# Recognition of acetone carboxylase by a designed minibinder

The target was acetone carboxylase from Actinomycetes, possibly a single domain of it.

Target sequence: MSEDAGPAGDDAVICSAKGCRAPATVVLVWNNPKVHTPDREKTWTACEAHREQLAHHLAIRSFLRRVEPVSPLR

Starting binder sequence: QNKFEKIQELFEKLKQSGNGNYYYYIEQLRRQFLQLAADFSGDDADDFAFLLLIFDILSGGSKKKIYDDLQDLFEYLERKGLKVRWKKD

Predicted starting complex, target first:
Amino acid sequence: MSEDAGPAGDDAVICSAKGCRAPATVVLVWNNPKVHTPDREKTWTACEAHREQLAHHLAIRSFLRRVEPVSPLR
Amino acid sequence: QNKFEKIQELFEKLKQSGNGNYYYYIEQLRRQFLQLAADFSGDDADDFAFLLLIFDILSGGSKKKIYDDLQDLFEYLERKGLKVRWKKD
């Protein structure tokens, strides 16, 4: 039986929280200016159960740039 | 023993590891970086603590993502003047 067999990327879109395997629903786009150049964008992915926790770590340090839904495709 | 040489050794073993040993080397790296964190104070300590969140946040199955985040740690150390040696003295 074939799943949606497209190469959903070698980084399957699952939640970044340790031990979580739930599908991610959002992408947290962030940059740490003490390490990254301004044009660098890093991402964490989060399911709905973990999105606020992960976003909080970024937001309190002002690293969070935006929260985007995981795009199905297009 | 030089802390940076041990960290480099663990990172090379992590890159060579199969799934069975991956978490063992991740935990060993976490311990070494926590020991290194004692060398920082003030805002530098918080900066380093954020970088260490990679060990508490990332899914254990995403090797590519952890390697990218470990490069951030190495770059941070270099900017603070703590050079990581990749070769034997």

All structures and changes in binding described here were predicted by computation, and none was observed in an experiment.

## F55G + K64V + K65R + D68P

This mutant was predicted to be deleterious relative to the starting design, which remained the incumbent. In binder helix 4, D68 had formed salt bridges with target R40 and K42, while K65 had rested on target W44 and hydrogen-bonded to the T43 backbone. Binder F55 and K64 had made little or no contact. The mutant could not be placed reliably on the target. Proline removed a charge and probably disturbed the helix, although its effect was not isolated.

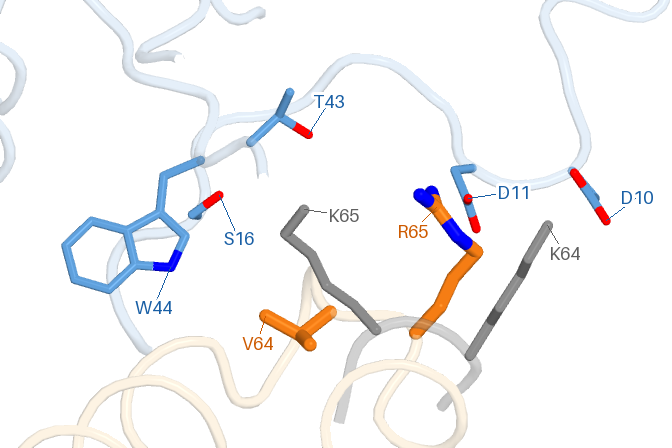
K65R and K64V overlaid on the incumbent's pose near target S16, T43 and W44, with old side chains gray, new ones orange and target residues blue. These views use one predicted model apiece and draw its polar contacts as dashes; the text goes by what most predictions agree on, which may be fewer bonds.

## I57P + L58F

These loop mutations were predicted to be deleterious and were dropped. Binder I57 had nestled against target S16, W44, L54 and H57 and shared a backbone hydrogen bond with K18, whereas binder L58 had only grazed the surface. No dependable binding mode emerged. Proline restricts the backbone and lacks an amide hydrogen, so it may have reshaped the loop.

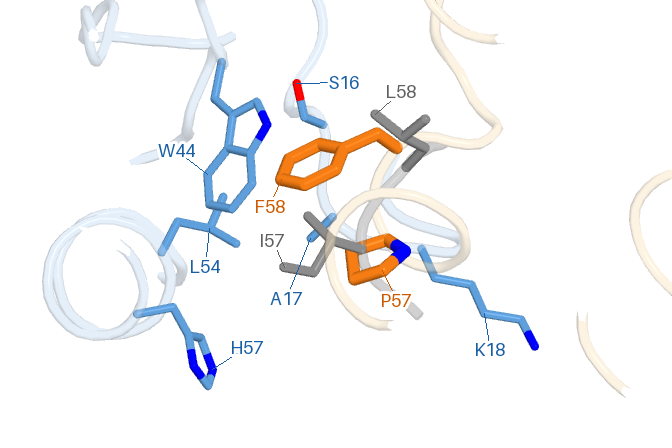
I57P and L58F beside target S16, K18, W44, L54 and H57.

## G61P + D72S

The prediction for this pair was neutral, and the incumbent stayed. Binder D72, in helix 4, had lain against target V35 and H36, with a hydrogen bond to H36 and a salt bridge to K42. Serine kept only a light touch on V35 and H36, and binder K65 lost its hydrogen bond to target T43. Binder loop position 61 made no lasting contact either way. The contacts did not explain why these losses were tolerated.

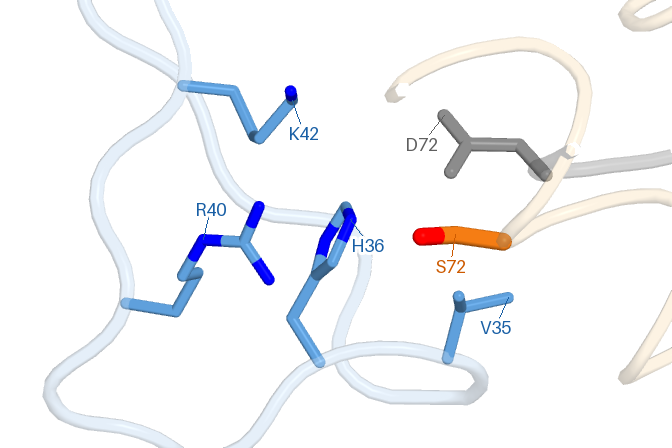
D72S with target V35, H36, R40 and K42.

## L53M + S59A + D69P + E75K

Together these mutations were predicted to be deleterious, and none was retained. Binder L53 had leaned on target H57, binder S59 had bonded backbone to backbone with target S16, and binder D69 had paired with target K42. Binder E75 had only brushed target V35. The mutant's position was uncertain, but a proline within helix 4 and the loss of the loop serine were both plausible liabilities.

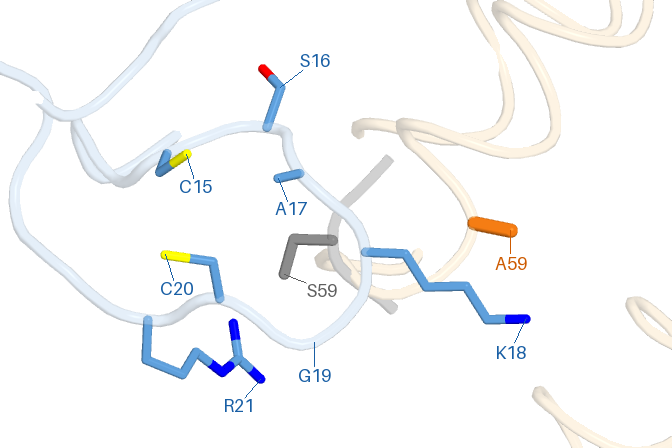
S59A superimposed on the incumbent's pose, beside target C15 through R21.

## I57V + G61K

This mutant was predicted to be beneficial and became the incumbent. In the binder loop, the smaller V57 still met target S16, W44 and L54, but gave up the H57 contact and the backbone hydrogen bond with K18. Binder K61 just reached target S16, and binder L53 gained a contact with target W44. Trimming the side chain may have let neighbouring groups settle around the tryptophan, though neither mutation was tested alone.

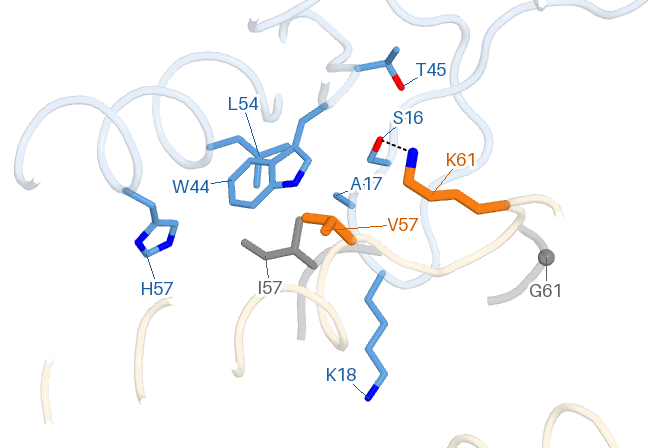
I57V and G61K near target S16, K18, W44, L54 and H57.

## F55H + K61R

A strongly deleterious effect was predicted for this pair, which was discarded. Binder F55, in helix 3, had only skimmed target K18, as binder K61 had target S16. Such faint contacts did not account for the loss, and the mutant gave no trustworthy complex. The phenylalanine may have supported the binder's own fold in a way that the more polar histidine could not.

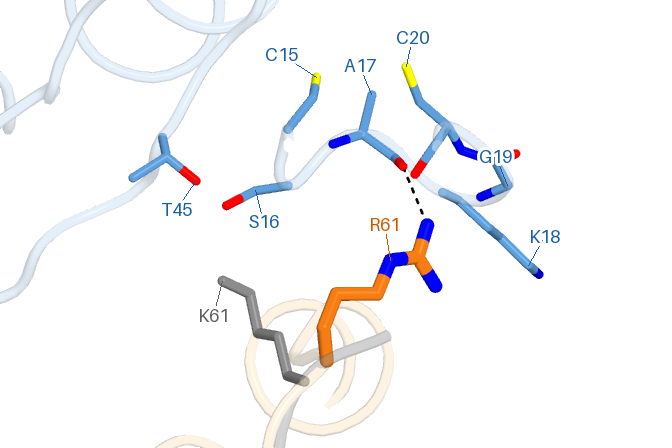
K61R beside target C15 through C20 and T45.

## D68L + D69L

Replacing both aspartates with leucine was predicted to be strongly deleterious, so the incumbent stood. From binder helix 4, D68 had formed salt bridges with target R40 and K42, and D69 with target K42. Leucine could offer these cations neither charge nor hydrogen bonds, and no well-defined complex resulted. The basic patch appeared to need an acidic partner, although the share of each aspartate remained unknown.

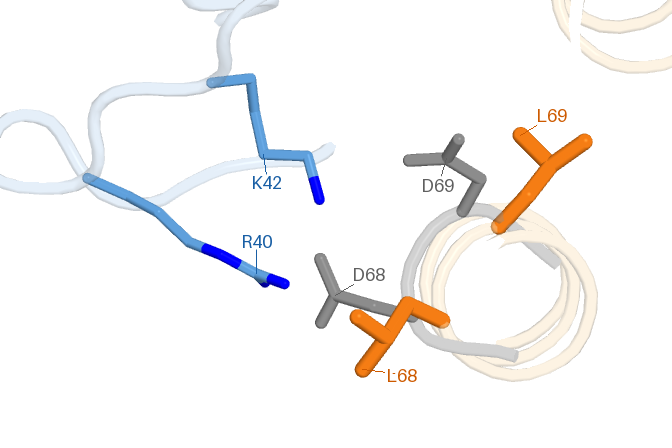
D68L and D69L opposite target R40 and K42.

## K3L + L53F

This mutant was predicted to be neutral and was not carried forward. In binder helix 3, F53 lay against target W44 and H57 just as leucine had, so the larger ring found no new partner. Binder position 3, in helix 1, had no steady contact before or after.

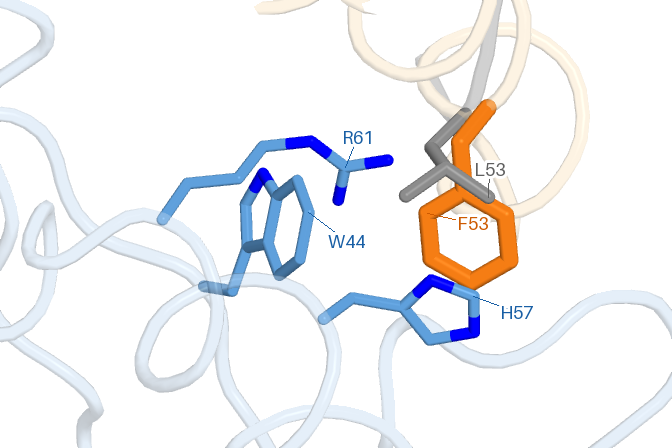
L53F with target W44, H57 and R61.

## D69E + R79V

The combined effect was predicted to be neutral, leaving the incumbent in place. Binder E69 kept its charge but lost the salt bridge to target K42, only brushing that residue, W30, T43 and W44. Binder V79 could not replace the arginine's hydrogen bond to the target K34 backbone. Elsewhere, binder E75 settled onto target V35, while binder L53 left target W44. The new packing may have offset some of the losses.

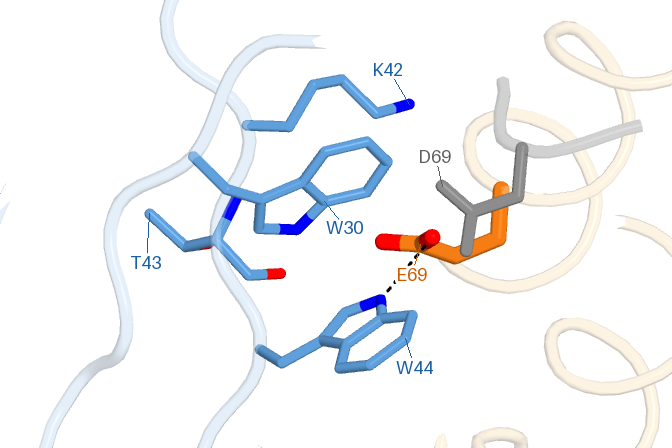
D69E near target W30, K42, T43 and W44.

## F55W + S59T + K61G + E75F

This set was predicted to be strongly deleterious and was rejected. Binder S59 had hydrogen-bonded to the backbone of target G19, while the other mutated residues had made only glancing contacts. The new contacts could not be established. Threonine preserved a hydroxyl, but its methyl group may have crowded the target backbone, and tryptophan may have fitted poorly in binder helix 3.

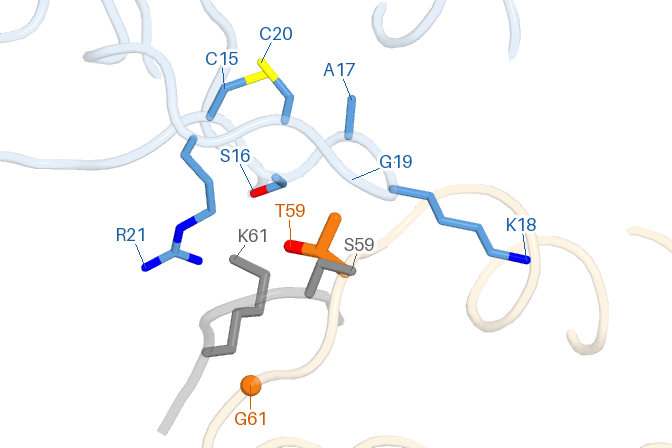
S59T and K61G alongside target C15 through R21.

## F50Y + V57L + S59L + D72E

The prediction for this mutant was strongly deleterious, and the incumbent was kept. Binder F50, in helix 3, had sat among target W30, W44, L58, R61 and F63, a largely nonpolar pocket where a tyrosine hydroxyl could be costly to bury. S59L removed the hydroxyl that had engaged target G19. V57L reshaped a side chain touching target S16, W44 and L54, and D72E lengthened one bonded to target H36 and K42. No convincing arrangement was found, and the causes could not be separated.

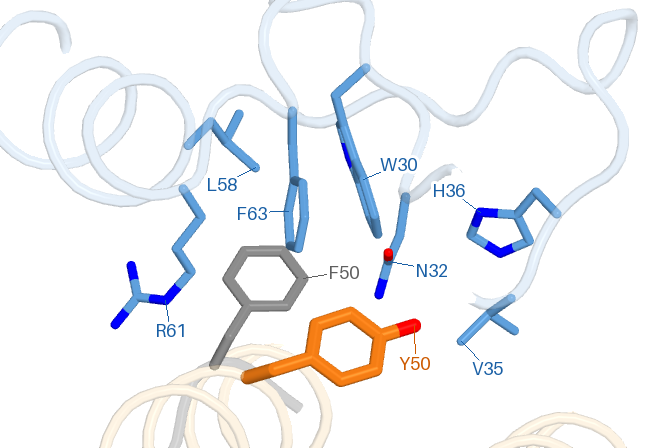
F50Y among target W30, V35, L58, R61 and F63.

## I54N + V57M

These mutations were predicted to be beneficial, and both entered the incumbent. Binder I54, in helix 3, had made no steady contact, whereas asparagine lay against target W30 and W44 and hydrogen-bonded to W44. A small amide plausibly suited this spot because tryptophan offers a polar NH as well as a flat surface. The flexible binder M57 preserved the contacts with target S16, W44 and L54.

Binder D56 also exchanged a backbone hydrogen bond with target K18 for packing and a salt bridge with that lysine. Binder E75 gained contact with target V35, and binder L53 lost target W44. The benefit could have come from either mutation or both.

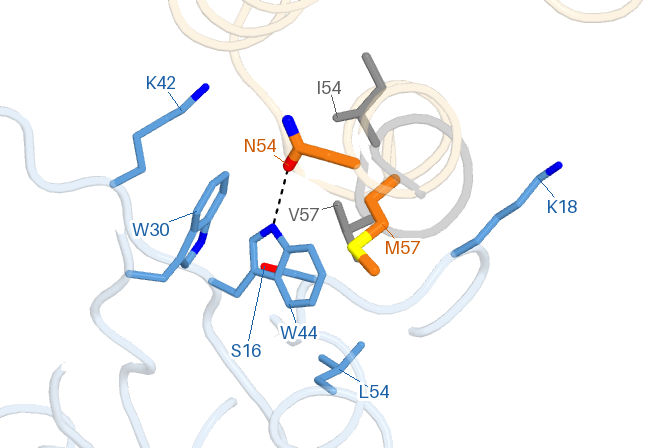
V57M and I54N with target S16, K18, W30, W44 and L54.

## L51N + D56H + S59T + D72M

This combination was predicted to be strongly deleterious and was set aside. It removed the acids behind the salt bridges from binder D56 to target K18 and from binder D72 to target K42. It also altered binder S59, the partner of the target G19 backbone, and made binder position 51 polar where leucine had lightly touched target N32 and V35. The mutant's placement was unresolved. Since serine had been tolerated at binder position 72, losing that charge seemed an insufficient explanation.

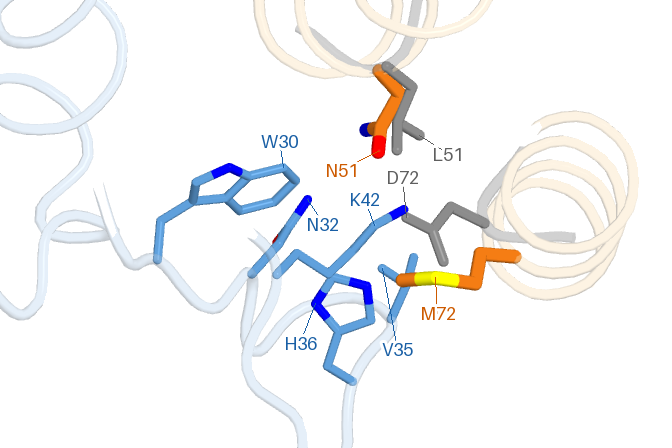
D72M and L51N mapped onto the incumbent's pose, near target N32, V35, H36 and K42.

## N21V + R30K + D43K + E75I

A beneficial effect was predicted for this mutant, which became the incumbent. In binder helix 4, I75 rested on target V35 as glutamate had, arguably giving the valine a better-matched, nonpolar neighbour. Binder V21 and K43 made no steady contact, and binder K30, like the arginine before it, stayed near the similarly charged target K18. Binder K65 now lay close to target K42, another possible repulsion. The contacts therefore explained little of the gain.

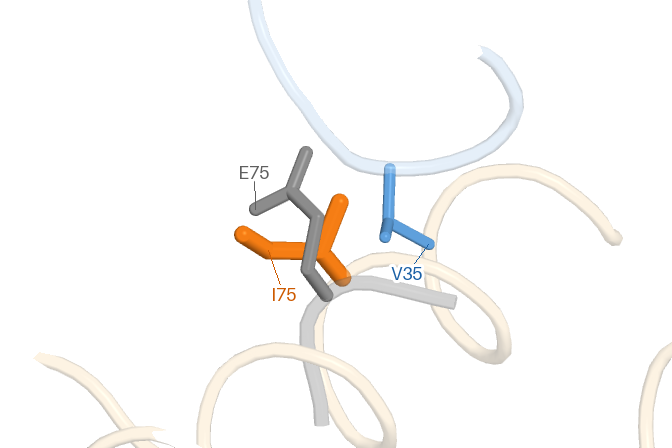
E75I beside target V35.

## K6R + L53F

This pair was predicted to be beneficial and was carried forward. Binder L53 had by now been resting only on target H57, whereas phenylalanine spanned target W44, L54 and H57. Binder S59 also gained a hydrogen bond to the target C20 backbone. The ring was the likelier contributor, because binder position 6, in helix 1, had no lasting contact. L53F had been neutral alongside K3L, however, so its value may have depended on the intervening mutations at binder positions 54 and 57, or K6R may have helped indirectly.

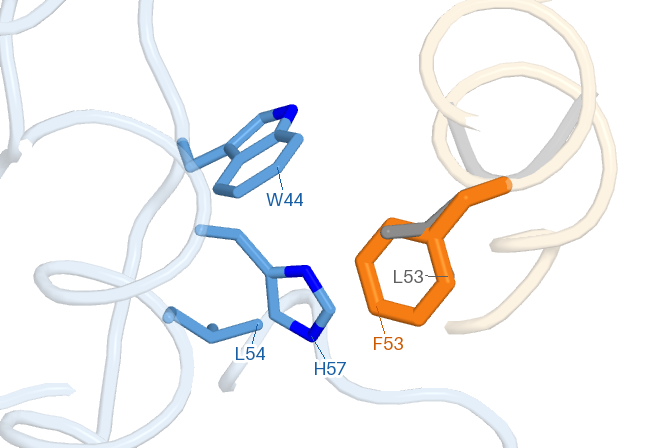
L53F with target W44, L54 and H57.

## F53P + M57F + K61E + D68N

These mutations were predicted to be strongly deleterious, and none was adopted. F53P removed the ring that had covered target W44, L54 and H57 and probably distorted binder helix 3. M57F put a rigid group where methionine had met target S16 and W44, and D68N neutralized the partner of target R40 and K42. Binder K61 had been free of steady contacts. With no credible model of the complex, the damage could not be apportioned.

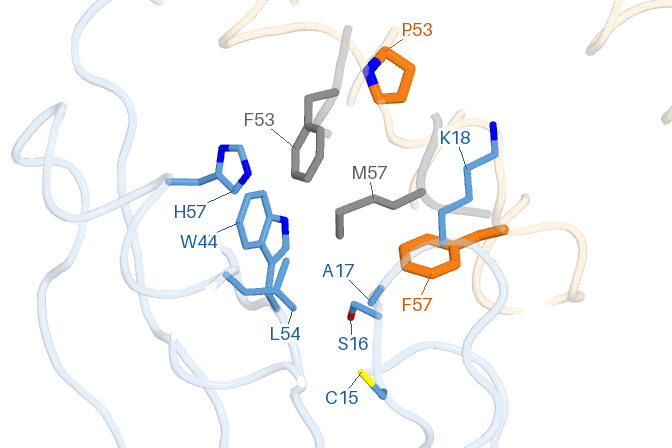
M57F and F53P overlaid on the incumbent's pose, near target S16, W44, L54 and H57.

## S59A + K65E

This mutant was predicted to be deleterious and did not replace the incumbent. Binder S59 had hydrogen-bonded to the backbone of target A17, G19 and C20, whereas alanine merely grazed target C15. Binder K65 had only lightly touched target T43, and glutamate made no steady contact. The missing hydroxyl was the more evident explanation, although the charge reversal could have contributed.

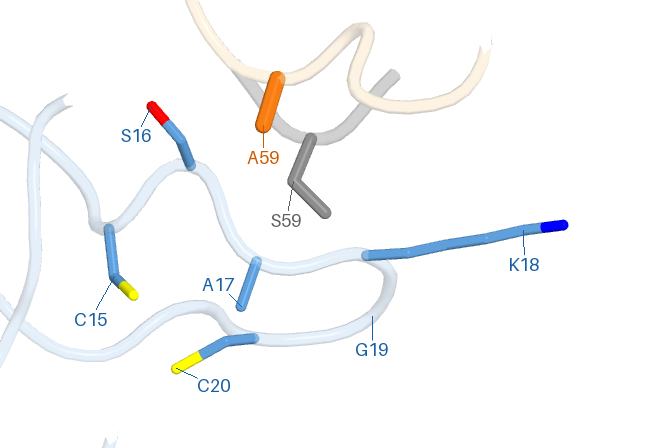
S59A beside target C15, A17, G19 and C20.

## The resulting design

The best design carried K6R + N21V + R30K + D43K + L53F + I54N + I57M + G61K + E75I. Together these mutations were predicted to be strongly beneficial relative to the start, and the interface was modelled with confidence.

Final binder sequence: QNKFERIQELFEKLKQSGNGVYYYYIEQLKRQFLQLAADFSGKDADDFAFLLFNFDMLSGKSKKKIYDDLQDLFIYLERKGLKVRWKKD

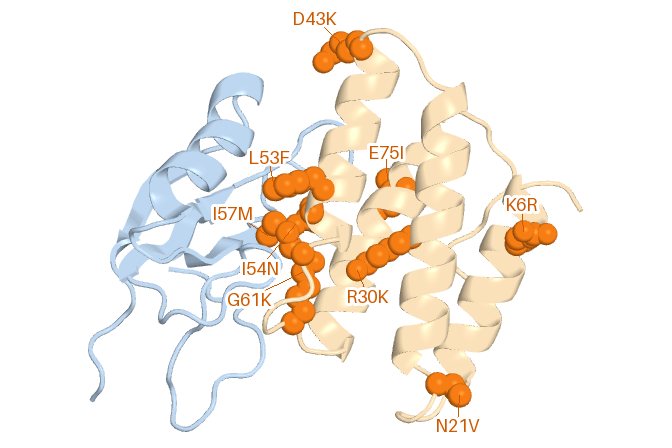
The whole final complex, with the target pale blue, the binder pale orange and side chains that differ from the start shown as orange spheres.

## What the target wanted from a binder

The predictions favored nonpolar cover for the surface around target W30 and W44. Binder F50 occupied the pocket they formed with target L58, R61 and F63, while binder F53 reached across to target L54 and H57. Between these partners, the tryptophans also accepted a small hydrogen-bonding amide, binder N54. Valine and then methionine suited binder position 57. Binder position 59 appeared to need serine's compact hydroxyl against the target backbone, since every mutant that replaced it fared worse, though always in company with other mutations.

Around this centre, the predictions favored acids facing the target's basic residues: binder D46 with target R61, D47 with target K34, D56 with target K18, and D68, D69 and D72 with the target R40 and K42 patch. Binder L51, I75, Y76 and R79 supplied packing around target V35. The salt bridge from binder position 69 or 72 could be lost in neutral mutants, but leucines at both 68 and 69 were strongly disfavored.

On the less direct evidence of combined mutations, the predictions also argued against replacing binder F55 or D68, and against proline at binder position 57 or within the helices that met the target.